Scientist: The starting design is an antibody Fv: VH: EVQLVESGGGLVQPGGSLRLSCAASGFTFSDHWMNWVRQAPGKGLEWVGEIFNKKLGSTTHYAESVKGRFTISRDDSKNSLYLQMNSLKTEDTAVYYCARIEDIEDSFGDFSWSLDPWGQGTTVTVSS VL: DIVMTQTPLSLSVTPGQPASISCKSSQSLVNSNGKTDLNWVLQKPGQSPQRLIYEVSNRFSGVPDRFSGSGSGTDFTLKISRVEAEDVGVYYCMQTQFPHTFGQGTKLEIK

Its target is a fibronectin type-III domain-containing protein from Micromonospora: MSLRDNRENIALRWTYPAGASGPVVLAGAPSGRQPNAFETLPAGTTSFLVHGLDRTNDYCFTVAVVWSADTVGRSRQVCTRRR

How do they sit together?

Colleague: Every structure and binding outcome here is computed, not measured. Numbering is sequential along each chain, and binder residues are marked heavy or light. Heavy E50, F52 and light F98, H100 surround target R4, while heavy F52, L56 and T59 cover target L49. Heavy D103 and D110 form salt bridges with target R13 and R76, respectively. Heavy F111 and light N33 meet the target's N-terminus.

Scientist: What do light S32G and F98D do in the first trial?

Colleague: They score below the reference, meaning the best design so far. Light G32 gives up a hydrogen bond to the target C79 backbone. Light F98 lies against target R4, N6 and R7, whereas aspartate keeps only N6. Its charge may be a poor substitute for the ring's broad surface.

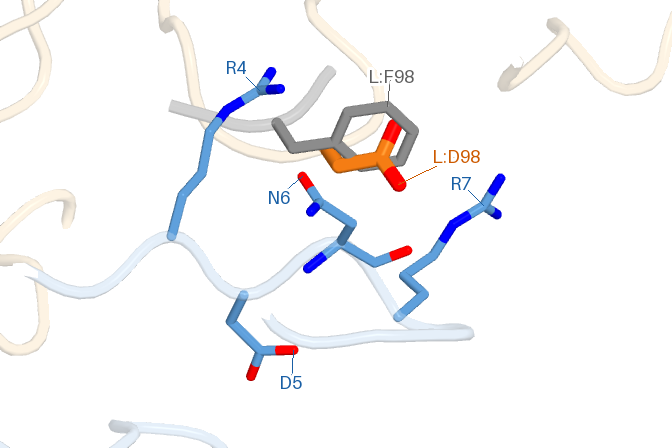
Light F98D with target R4, D5, N6 and R7, showing the old side chain gray, the new one orange and the target blue. Dashes in these pictures mark polar contacts in a single prediction; the discussion ignores those that don't recur across predictions.

Scientist: And heavy W33Q with light P99Q?

Colleague: Predicted binding is far weaker. Heavy W33 originally rests on target A11, and light P99 grazes target R7. The variant cannot be placed reliably, so lost aromatic packing or loop rigidity is only a possible explanation.

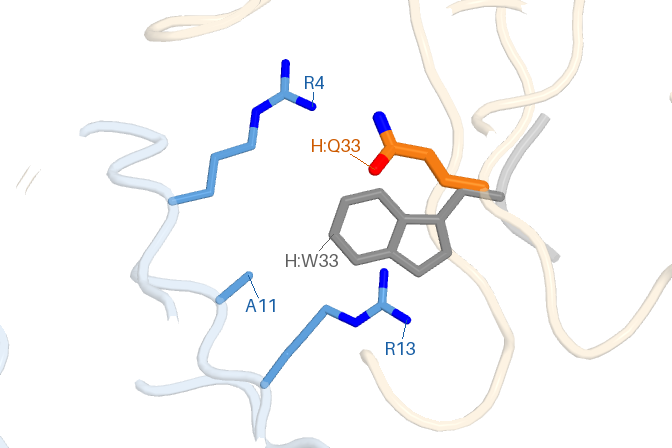
Heavy W33Q with target R4, A11 and R13.

Scientist: What about heavy L56Y and D103Y?

Colleague: That is a large predicted loss. Heavy L56 fits against target S47, F48 and L49, and heavy D103 pairs with target R13. The tyrosines add bulk and remove a charge, but without a dependable model the cause stays uncertain.

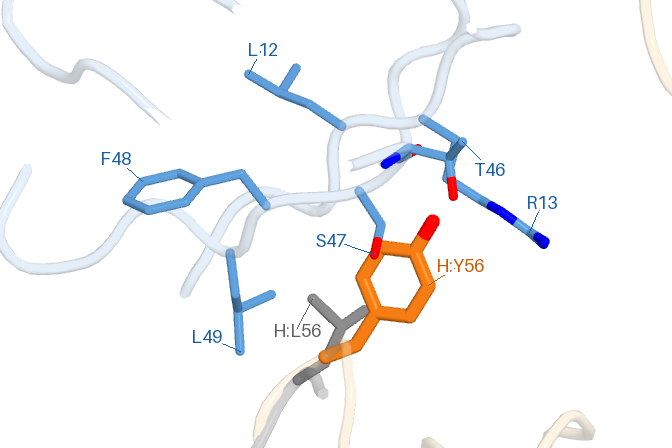
Heavy L56Y overlaid on the earlier pose, with target S47, F48 and L49.

Scientist: How do heavy E50Y and light N31S fare?

Colleague: They are predicted to impair binding. Heavy Y50 trades the salt bridge with target R4 for a hydrogen bond to target N6, and heavy W33 and F52 lose their original packing. Light position 31 goes from skimming target R81 to a backbone hydrogen bond with it, apparently too little compensation.

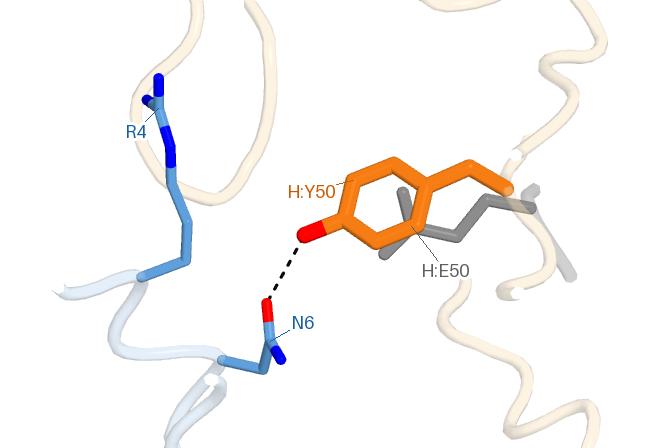
Heavy E50Y with target R4 and N6.

Scientist: And light V30S with N33I?

Colleague: Predicted binding is weaker. Light position 30 keeps its backbone bond to target R81. Light N33 hydrogen-bonds to the backbone of target M1 and L3, which an isoleucine side chain cannot do; it leans on target R76 instead. Heavy F111 also loses its bond to target S2.

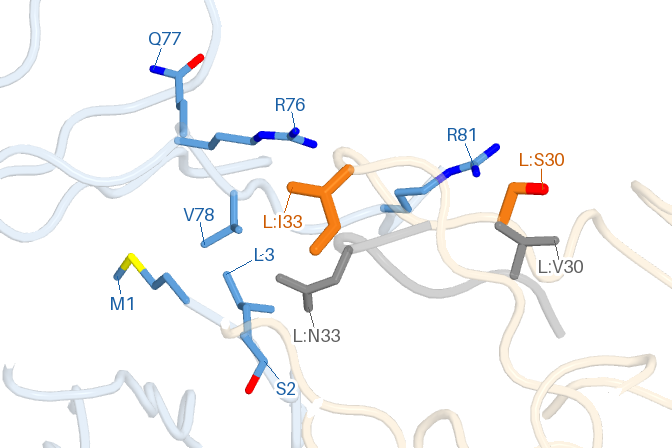
Light N33I and V30S with target M1, S2, L3, R76 and R81.

Scientist: What happens with heavy E50T and light F98L?

Colleague: They score far below the reference. No trustworthy arrangement emerges, but both original residues contact target R4, so removing an acid and an aromatic ring together may leave that arginine poorly held.

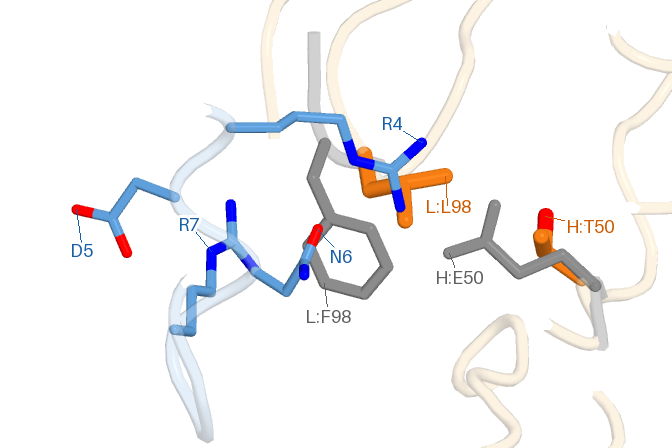
Light F98L and heavy E50T overlaid on the earlier pose, with target R4, D5, N6 and R7.

Scientist: How about heavy F111Y with light N33L?

Colleague: The pair is predicted to diminish binding. Heavy Y111 gains a hydrogen bond to target T15 but loses the backbone bond to target S2 and contact with target W14. Light L33 exchanges asparagine's N-terminal hydrogen bonds for contact with target V78. Both may loosen the hold on the target's N-terminus.

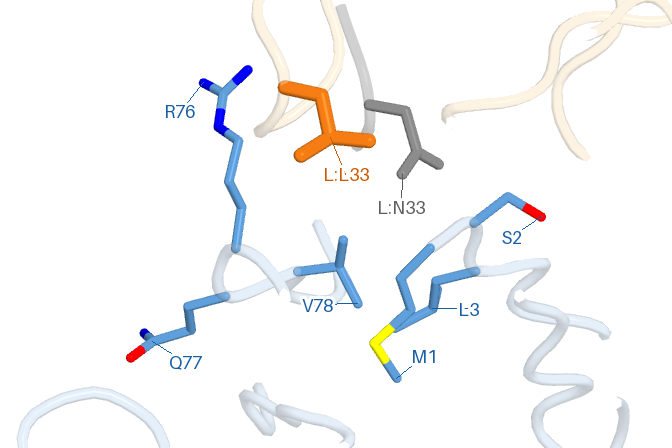
Light N33L with target M1, S2, L3 and V78.

Scientist: And light N33I with H100F?

Colleague: Predicted binding is essentially unchanged, and the starting design remains the reference. Light I33 loses the bonds to target M1 and L3, and light F100 loses the bond to target R4, each keeping only glancing contact. The contacts don't explain this tolerance, but it cautions against calling light N33 essential.

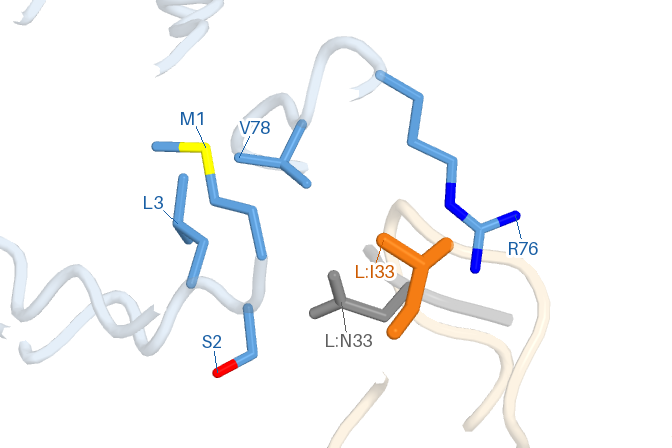
Light N33I with target M1, S2, L3, R76 and V78.

Scientist: What do heavy F52N and F111Y give?

Colleague: They give a large predicted loss. Heavy F52 normally lies against target R4 and L49, and heavy F111 against target S2 and W14. The variant's placement is unresolved, though a small polar asparagine plausibly suits target L49 poorly.

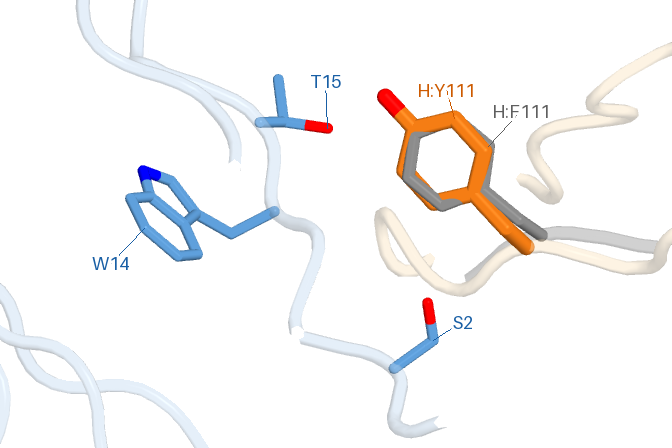
Heavy F111Y with target S2, W14 and T15.

Scientist: What about heavy I101E with light Q97R?

Colleague: Predicted binding is stronger, and both changes enter the reference. Neither original residue has a steady target contact. Now heavy E101 forms a salt bridge with target R4, and light R97 hydrogen-bonds to the target R81 backbone. Light H100 lets go of target R4, but an acid may be the better partner for that positive charge. The trial doesn't separate the two contributions.

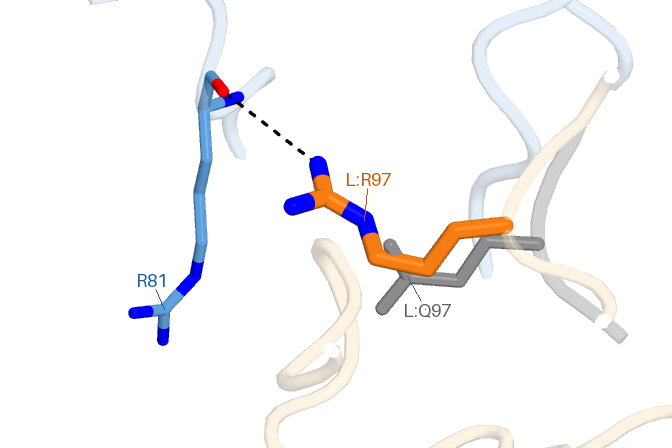
Light Q97R with target R81.

Scientist: And heavy D103Q with light N31Q?

Colleague: They score above the reference and are carried forward. Heavy Q103 replaces the salt bridge to target R13 with a hydrogen bond while staying against it. Light Q31 brushes target S2 and L3 as well as R81. Heavy G109 and D110 gain bonds to the target M1 backbone, so the benefit may come partly from the loop settling differently.

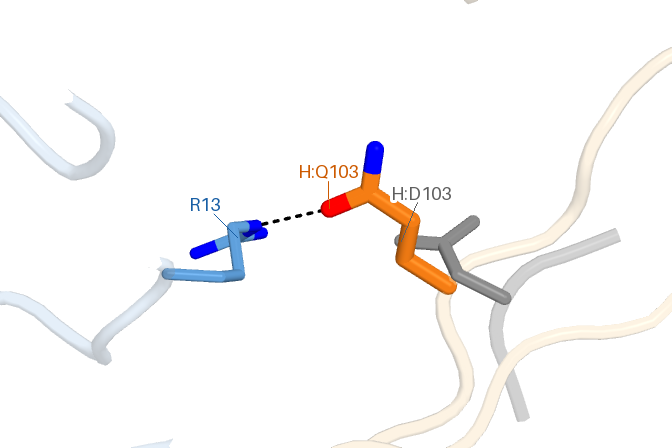
Heavy D103Q with target R13.

Scientist: How do heavy F52D and T59Q fare?

Colleague: They are predicted to impair binding severely. Both original residues touch target L49. There is no reliable structure for the variant, but burying an aspartate against leucine is likely to be costly.

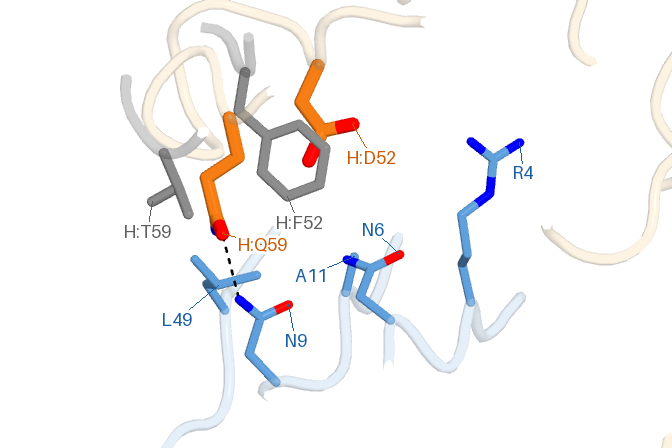
Heavy F52D and T59Q with target R4, N6, N9, A11 and L49.

Scientist: And heavy F52L with S107G?

Colleague: This pair is predicted to boost binding and joins the reference. Heavy L52 preserves the contact with target L49, suggesting that the site needs a nonpolar side chain but not necessarily a ring. Heavy position 107 has no steady contact before or after, though glycine may let the loop adjust. Heavy F111 gains contact with target T15 as heavy E105 loses its hydrogen bond there. Either change could be responsible.

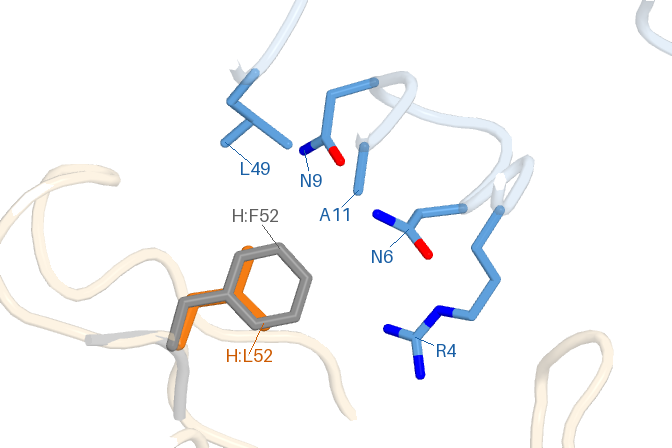
Heavy F52L with target R4, N6, N9, A11 and L49.

Scientist: What happens with heavy F111Y and light R97V?

Colleague: Predicted binding is much weaker. In this reference, heavy F111 nestles against target R13, W14 and T15 and makes a backbone bond to target S2; tyrosine merely rests against S2. The heavy G109 and D110 bonds to target M1 also vanish. Light position 97 makes only faint contact before and after, which points toward the tyrosine without isolating it.

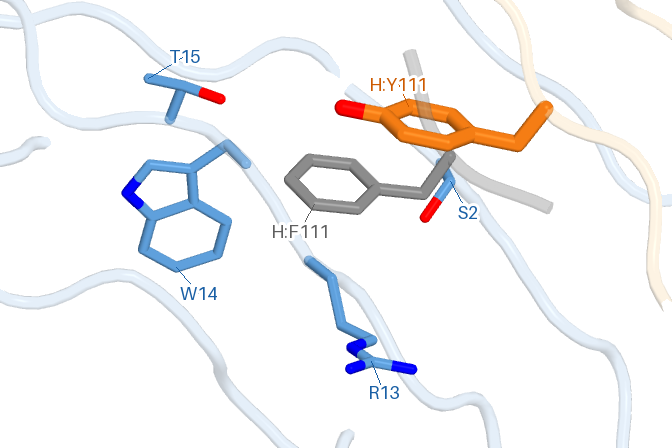
Heavy F111Y with target S2, R13, W14 and T15.

Scientist: How about heavy Q103D and W113E?

Colleague: They score below the reference. Heavy D103 turns the hydrogen bond to target R13 back into a salt bridge, and heavy E113 bridges to target R4 and R13. However, tryptophan's broad contact across target S2, R4 and R13 shrinks to R13, and heavy E101 loses its bridge to target R4. The added charges seem not to repay those losses.

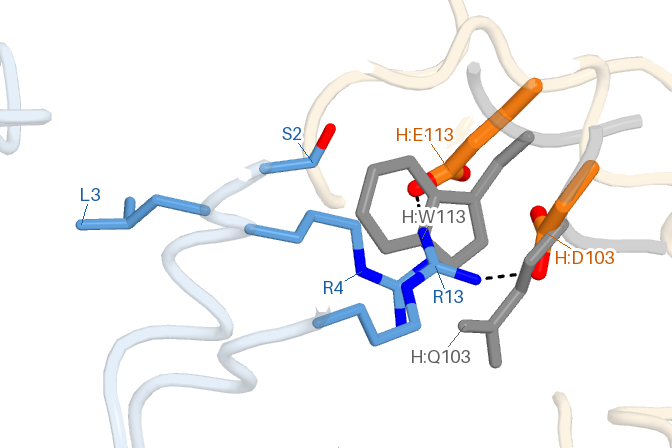
Heavy W113E and Q103D with target S2, L3, R4 and R13.

Scientist: Which design is best overall?

Colleague: The one carrying heavy F52L, I101E, D103Q and S107G with light N31Q and Q97R, whose predicted binding is far stronger than the starting design's. Its interface is confidently modelled, and its sequence is: VH: EVQLVESGGGLVQPGGSLRLSCAASGFTFSDHWMNWVRQAPGKGLEWVGEILNKKLGSTTHYAESVKGRFTISRDDSKNSLYLQMNSLKTEDTAVYYCAREEQIEDGFGDFSWSLDPWGQGTTVTVSS VL: DIVMTQTPLSLSVTPGQPASISCKSSQSLVQSNGKTDLNWVLQKPGQSPQRLIYEVSNRFSGVPDRFSGSGSGTDFTLKISRVEAEDVGVYYCMQTRFPHTFGQGTKLEIK

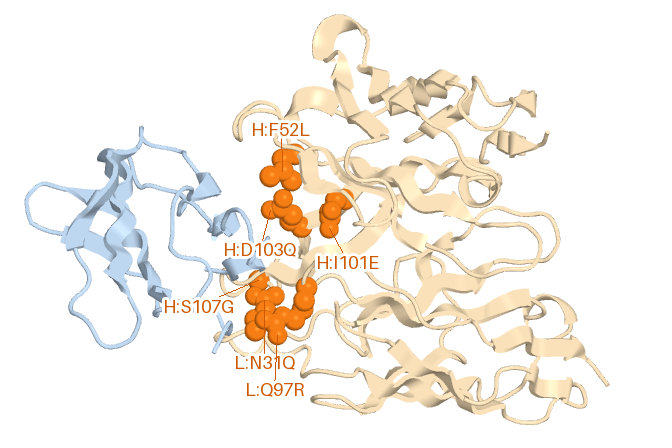
The final complex, with the target pale blue, the binder pale orange and side chains that differ from the start as orange spheres.

Scientist: So what does this target want from a binder?

Colleague: Because the changes come in pairs, preferences at single positions are inferences. The predictions favor enclosing target R4 with both acids, heavy E50 and E101, and aromatic rings, heavy W33 and W113 and light F98. They favor nonpolar side chains at heavy 52 and 56 against target L49, with leucine serving at both. Along target R13 to T15 they favor phenylalanine at heavy 111, with neutral glutamine sufficient at heavy 103, while heavy 109 to 111 hydrogen-bond to the target's N-terminus.

They disfavor polar or charged residues at heavy 52, tyrosine at heavy 111, removing the acid at heavy 50, and trading aromatic surface for extra acids simply because the target offers arginines.